# Design review: a minibinder against a DUF3343 domain-containing protein

Target, a DUF3343 domain-containing protein or one domain of it: MNEYVIVFSSSFYTAAYARDRLLQAGINTNLMKTPAQLFGSCGYGITLITNEEGLERIKATLRQNQINWRAIFRLENERGILRYQAV

Starting design, a 90-residue minibinder: PPSPASGLSERRREILRIMLKIFASMYAEVLAATGDEDERREVIEDVSEEGVELFAGFSDEEIERLLEREQDANVREIYRMILEYRSRRQ

Computed backbone of the complex, before any changes:
């Protein structure tokens, strides 16, 4: 189980739509503002805790709804330092 | 192939209204979770700018009528933000 952040474009409404479509598919996520300092660019994204199979289900659901994402980050703890690693 | 004569059919307008209710609730959640004043201002600006694009086919009078009839405080706020943003950009 890992924490993932899926970053969309700078569009709030795209990220909100993605969250709604995922919820309709039974996948609960949280909407968040994604600061550039942590994610490479300003924007909006969704976050959740899931496994690799759950992440692939999210990607499939987003593709089915014609929603593109910019990047996916995994939260990693390296020697007590938390950072988001692009995956 | 050409679409129906109006891209703003009654069904499209209703779908947009329903989606805005969802988006307004999510806007309120993000804003409540954002304590920094500069970050809050950025969220407001982003939502306003995109709201103007979403409602580009609506006149100011149409949006004002939607606002007058709307009972959801969060949706009313989004309509107000759109009208204000349009006013500043003119």

The site on the target combines a helix carrying F12, Y13, A16, Y17, R19 and D20, the loop residue S11 just before it, and the strand residues L31, M32, K33 and Y44. The binder covers it with two helices. Helix 1 lies mainly against the target's helix and L31, while helix 2 runs from the target's K33 and Y44 across to S11, F12 and Y13.

Every structure here is a computer model, and every verdict on binding comes from a predicted interface rather than a measurement. All mutations are in the binder. Each mutant is made from and compared with the template, the best design up to that point.

## 1. M26A

M26, in helix 1, rests against the target's A16, R19, D20 and L31. Cutting it back to alanine is predicted to strengthen binding greatly, and this mutant becomes the template.

A26 touches the target's F12 and A16, and its neighbours rearrange. Binder M19 moves from target Y17 to Y13, I22 gains target Y13 and A16, and F23 leaves target A16 and Y17. The methionine probably acts as a wedge, whereas a methyl group lets the two helices nest closely.

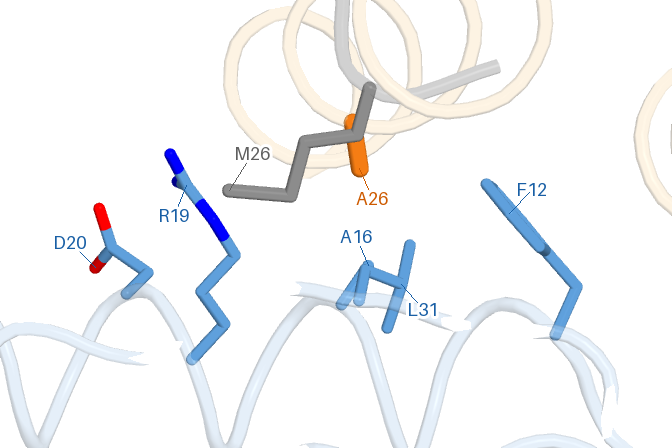
M26A with target F12, A16, R19, D20 and L31, showing the old side chain in gray, the new one in orange and the target's residues in blue. Only one of the repeated predictions is pictured each time, with dashes for its possible hydrogen bonds; the text counts only contacts that most of the models share.

## 2. Y27L+E50T

Y27, in helix 1, leans on the target's F12. E50, in helix 2, lies against target S11 and F12 and hydrogen-bonds to the backbone of F12 and Y13. The pair of mutations is expected to reduce affinity sharply.

L27 still meets F12, but T50 only contacts Y13, without the backbone bonds. Binder M19 and I22 also lose target Y13. Threonine is probably too short to replace the glutamate, though Y27L may share the blame.

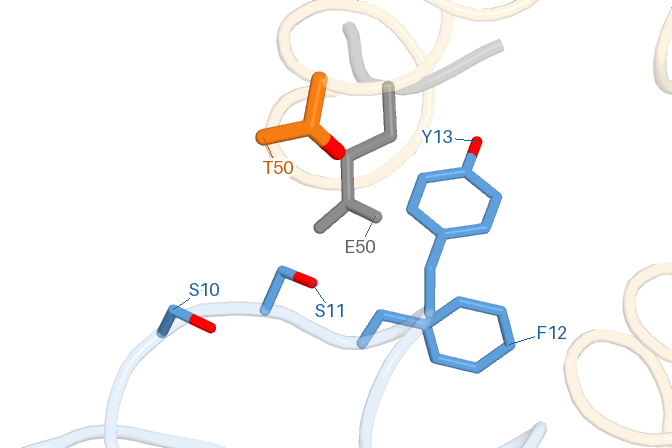
E50T with target S10, S11, F12 and Y13.

## 3. E50D

This mutation keeps the carboxylate that E50 offers to the target's F12 and Y13 backbone, on a side chain one carbon shorter. Binding is predicted to be much weaker.

D50 retains the backbone hydrogen bonds but loses the packing against S11 and F12, and binder I22 comes away from target Y13, A16 and Y17. Backbone NH groups at the start of a helix are good partners for a carboxylate. Aspartate seems to reach them only by shifting the binder, at the expense of helix 1.

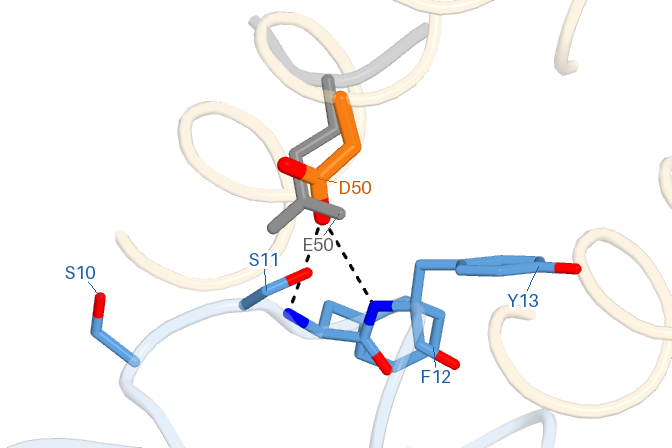
E50D with target S10, S11, F12 and Y13.

## 4. I22L+V43F

I22, in helix 1, spans the target's Y13, A16, Y17 and D20, while V43, in helix 2, touches target Y44. Together these mutations are predicted to impair binding severely.

L22 keeps only D20. F43 reaches target F12 as well as Y44, and binder E50 gains a hydrogen bond to target S11. However, packing is lost between binder E42, D46 and E50 and their respective target partners K33, Y44 and F12. Leucine's different branching may fit poorly, or the phenyl ring may prop the surfaces apart; this mutant cannot distinguish the two.

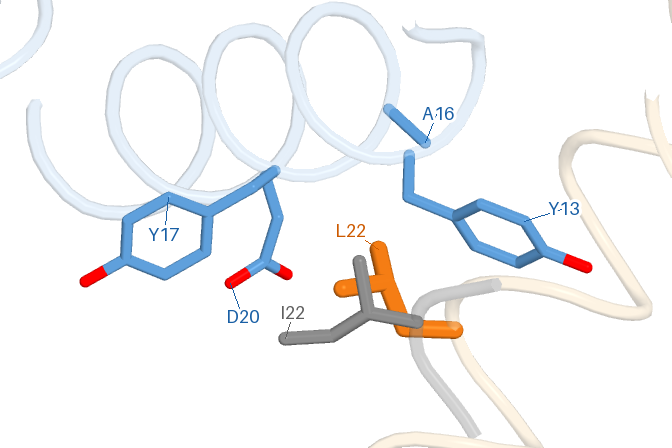
I22L with target Y13, A16, Y17 and D20.

## 5. Y27W+E50I

The ring of Y27, beside the target's F12, is enlarged, and E50, bonded to the target's F12 and Y13 backbone, becomes hydrophobic. A large drop in affinity is expected.

The model finds no reliable placement for this binder, so there are no new contacts to read. Isoleucine's side chain cannot accept hydrogen bonds, a plausible cause, and tryptophan may add crowding.

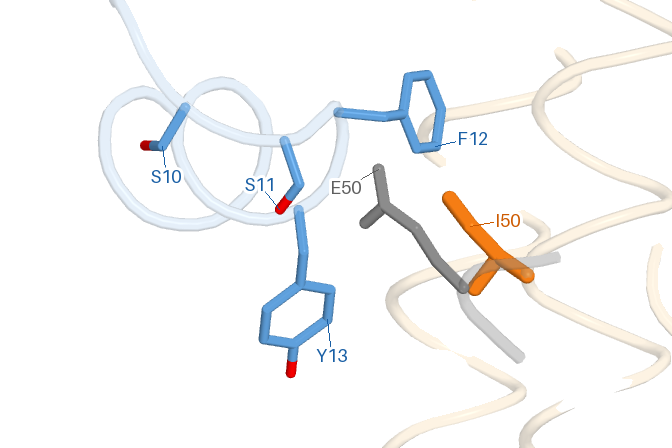
E50I with target S10, S11, F12 and Y13.

## 6. E42L+E50H

Two acids of helix 2 are replaced: E42, which forms a salt bridge with the target's K33, and E50, at the start of the target's helix. The result is predicted to weaken binding substantially.

The docking is too uncertain to interpret. Removing both charges probably costs attraction to the lysine and to the backbone NH groups, in unknown proportions.

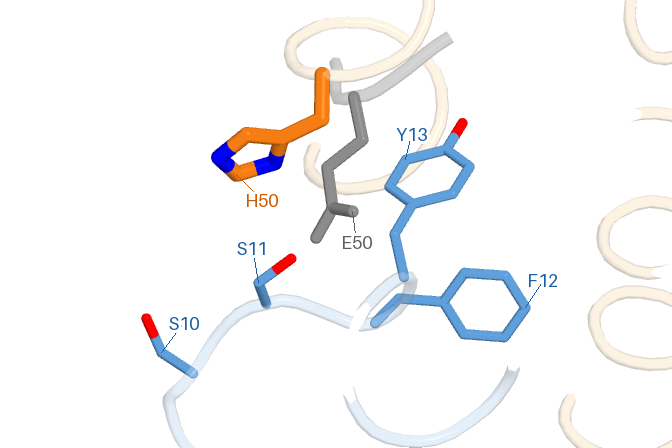
E50H with target S10, S11, F12 and Y13.

## 7. E39D

E39, in helix 2, only grazes the target's K33. Shortening it is expected to leave affinity about the same, and the template is kept.

D39 now lies against K33, while binder D46 loses its salt bridge to that lysine and I22 loses target Y13. These changes may offset one another, or simply matter little.

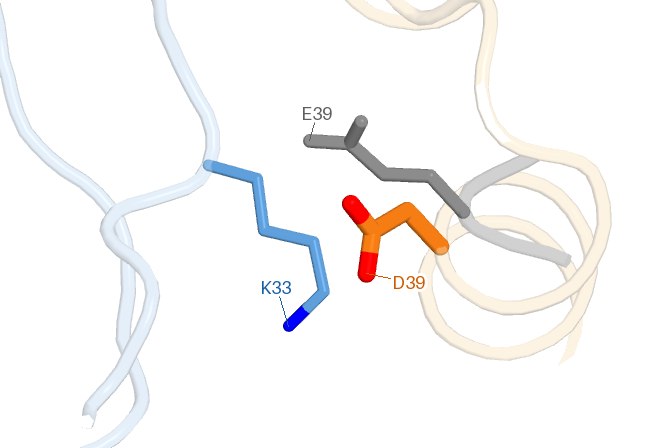
E39D with target K33.

## 8. V47Y

V47, in helix 2, sits against the target's F12. Tyrosine here is predicted to impair binding heavily.

No dependable complex emerges. Since this is the only mutation, the likely explanation is that a space suited to valine cannot hold a large ring with a polar tip.

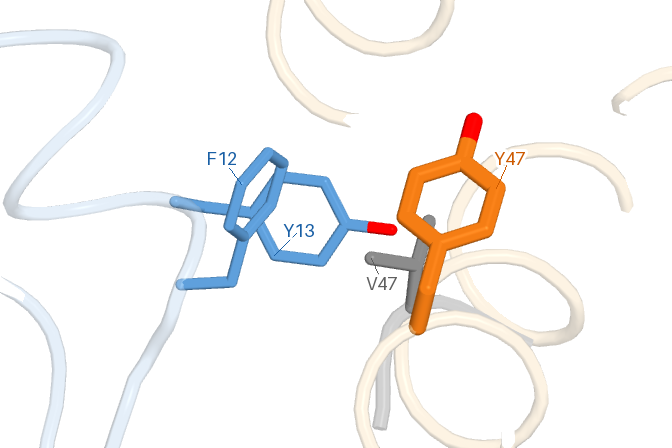
V47Y with target F12 and Y13.

## 9. D46E+E50M

D46, in helix 2, forms a salt bridge with the target's K33 and both touches and hydrogen-bonds to target Y44. E50 holds the target's F12 and Y13 backbone. Changing both is expected to reduce affinity greatly.

The binding arrangement is unresolved. Methionine has roughly glutamate's reach but no carboxylate, and the longer E46 may overshoot its partners. Either could contribute.

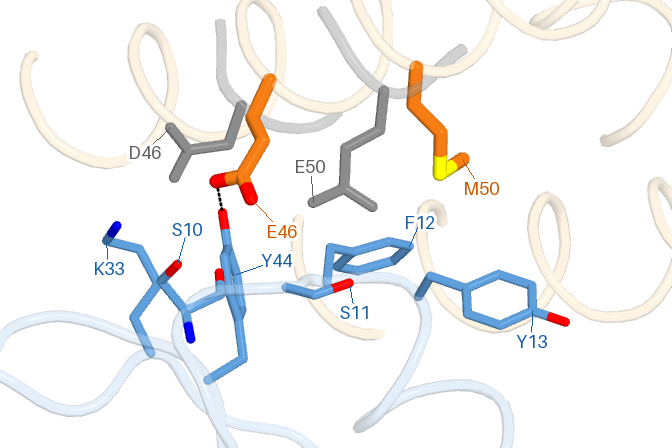
D46E+E50M with target S10, S11, F12, Y13, K33 and Y44.

## 10. I22V+E50K

I22, which contacts the target's Y13, A16, Y17 and D20, loses a carbon, and E50, facing the target's backbone, reverses its charge. Predicted binding weakens by a wide margin.

V22 retains only D20, and K50 lies on Y13 without the backbone bonds. Binder F23 trades target F12 for A16, and the salt bridge from binder D46 to target K33 disappears. A positive charge should suit the start of a helix poorly. Valine may also be too small, although I22 loses the same contacts with E50D alone.

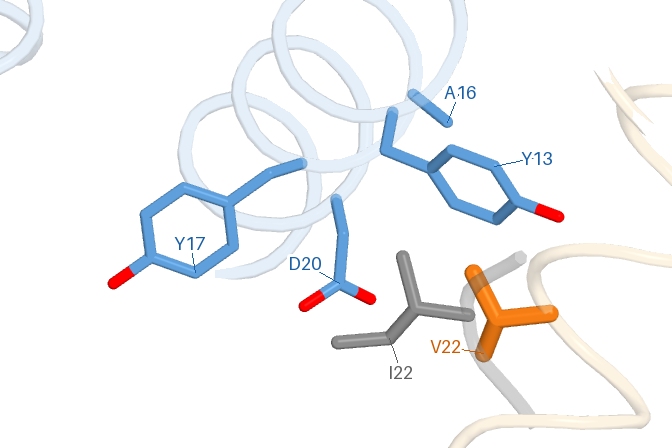
I22V with target Y13, A16, Y17 and D20.

## 11. E29D

E29, in helix 1, lies against the target's R19 and forms a salt bridge with it. Aspartate is expected to enhance affinity, and the template now carries M26A+E29D.

D29 keeps both interactions with R19, and binder E50 gains a hydrogen bond to target S11. A shorter, less flexible acid may hold the arginine at lower cost, but the nearly unchanged contacts do not settle the reason.

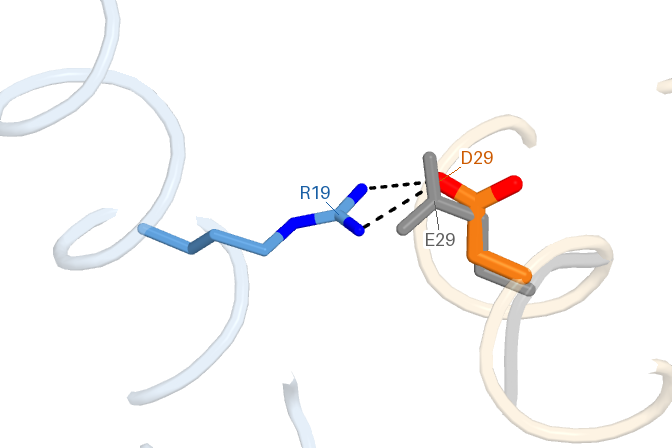
E29D with target R19.

## 12. V30I+V43I

V30, in helix 1, touches the target's F12 and L31, while V43, in helix 2, makes only marginal contact with target K33 and Y44 in this template. Adding a carbon to each is predicted to improve binding, and both mutations join the template.

I30 keeps F12 and L31 and extends to the target's M32 and Y44, whereas I43 stays marginal. Better filling of the hydrophobic space at binder position 30 is the natural reading, but neither mutation is tested alone.

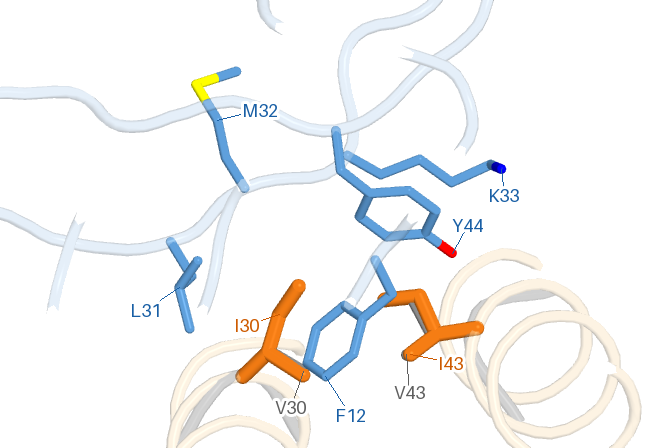
V30I+V43I with target F12, L31, M32, K33 and Y44.

## 13. S25A

S25, in helix 1, just brushes the target's R19. Alanine is predicted to make no real difference to binding and is not carried forward.

A25 is equally peripheral, which suggests that the serine hydroxyl does little at the interface.

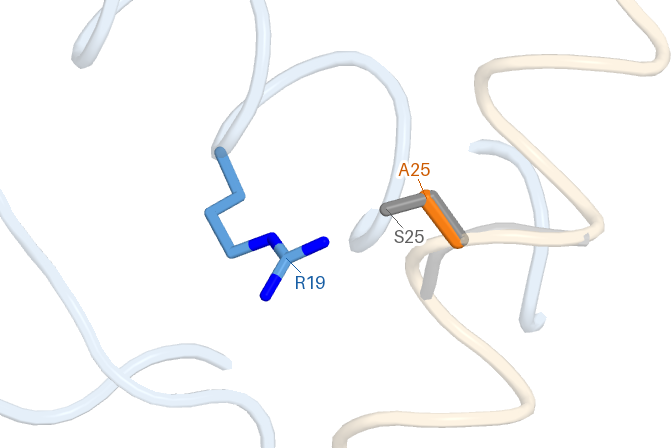
S25A with target R19.

## 14. I43V+L54R

Both positions are in helix 2. I43 skims the target's K33 and Y44, and L54 has no consistent target partner in this template. The combination is expected to reduce affinity.

V43 contacts Y44 and R54 lies against target Y13. Meanwhile, binder M19 shifts from target Y13 to Y17, and I22 loses target Y13 and A16. This partly undoes the arrangement that came with M26A, which may explain the loss.

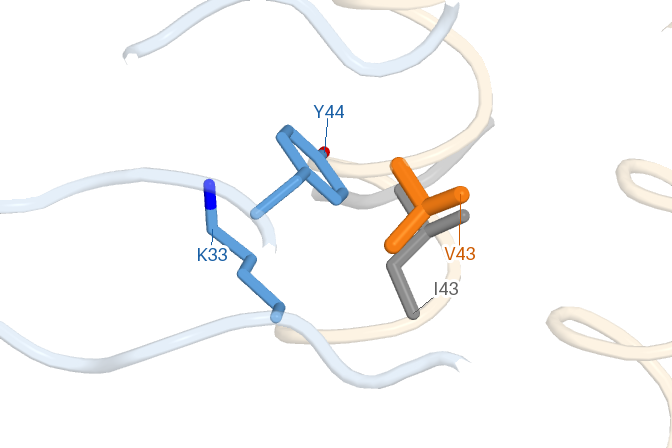
I43V with target K33 and Y44.

## 15. L54R

Here L54, with no steady hold on the target, becomes arginine while I43 stays. This too is predicted to weaken binding, so the template stands.

R54 touches target Y13 and hydrogen-bonds to target S11, and binder V47 gains a backbone hydrogen bond to Y13. Yet helix 1 shifts just as in the previous mutant, showing that L54R suffices for that change. The new contacts apparently fail to repay the packing lost by binder M19 and I22.

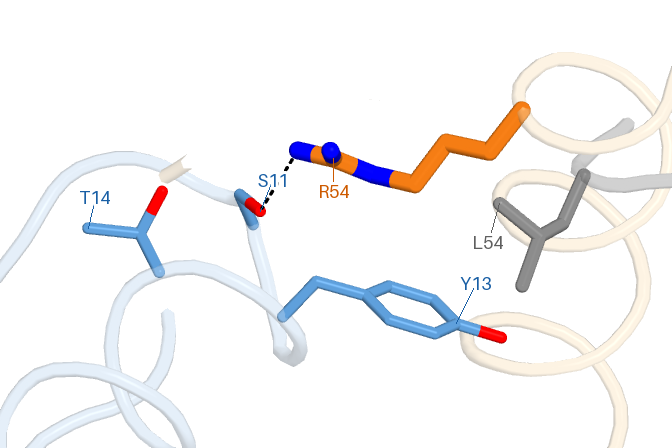
L54R with target S11, Y13 and T14.

## 16. A26F+D46Q

A26 fits against the target's F12 and A16, and D46 links target K33 and Y44. A ring at the first position and a neutral amide at the second are predicted to impair binding drastically.

The model cannot place this mutant with confidence. Phenylalanine probably restores the obstruction that M26A removes, and glutamine cannot form a salt bridge with K33. Their effects are not separated.

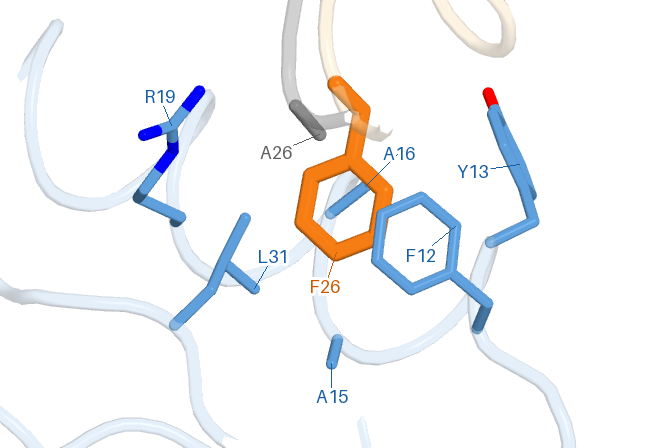
A26F, with the mutant laid onto the template's pose, beside target F12, Y13, A15, A16, R19 and L31.

## 17. D29N+E50R

D29 pairs with the target's R19, while E50 hydrogen-bonds to target S11 and the backbone of F12 and Y13. Replacing both acids is expected to reduce affinity steeply, and neither mutation is kept.

Binder N29 still touches R19 and forms hydrogen bonds to the target's N30 and L31 backbone, but the salt bridge is gone. Binder S25 picks up a hydrogen bond to R19. R50 merely rests on Y13, and binder D46 loses its salt bridge to target K33 and its packing with Y44. The added neutral bonds seem a poor exchange for the interactions of the acids.

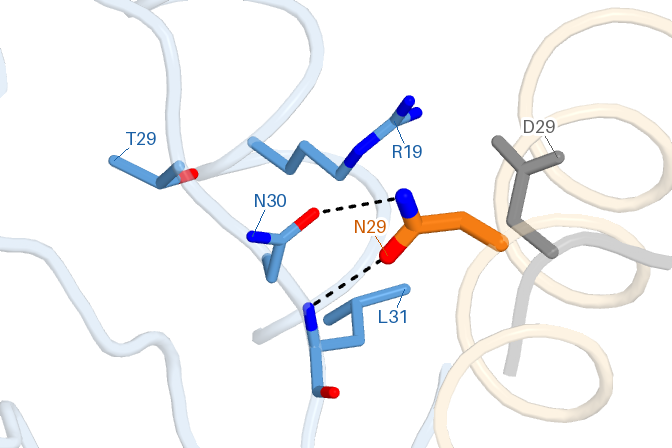
D29N with target R19, T29, N30 and L31.

## The resulting design

The best design overall carries M26A+E29D+V30I+V43I. Its interface is modelled with confidence, and it is predicted to bind far more strongly than the starting design.

Final sequence: PPSPASGLSERRREILRIMLKIFASAYADILAATGDEDERREIIEDVSEEGVELFAGFSDEEIERLLEREQDANVREIYRMILEYRSRRQ

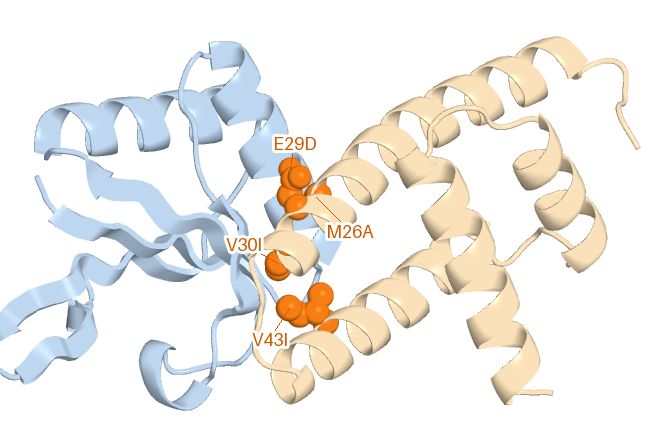
The whole final complex, with the target in pale blue, the binder in pale orange and the side chains that differ from the start as orange spheres.

## What this target wants

The predictions favor close hydrophobic packing around the target's F12, Y13 and A16. Binder position 26 does best small, with alanine giving the largest predicted gain. Around it, binder M19, I22 and F23 cover target Y13, while F23, Y27, I30 and V47 surround target F12. Isoleucine at 30 also reaches the target's strands and is favored together with isoleucine at 43.

They also favor acids in three places. Glutamate at binder position 50 has the charge and length to meet the target's S11 and the backbone of F12 and Y13. Every mutant that replaces it is predicted to bind much more weakly, although only E50D tests the position alone. Aspartate is preferred to glutamate at 29, opposite target R19, and D46, with E42 nearby, serves the target's K33 and Y44 patch. Binder positions 25 and 39 tolerate the conservative changes tried.

The predictions argue against bulk at binder position 26, a large ring at 47 and arginine at 54. They also counsel caution with any mutation that adds contacts in one place while pulling binder I22 away from the target's helix.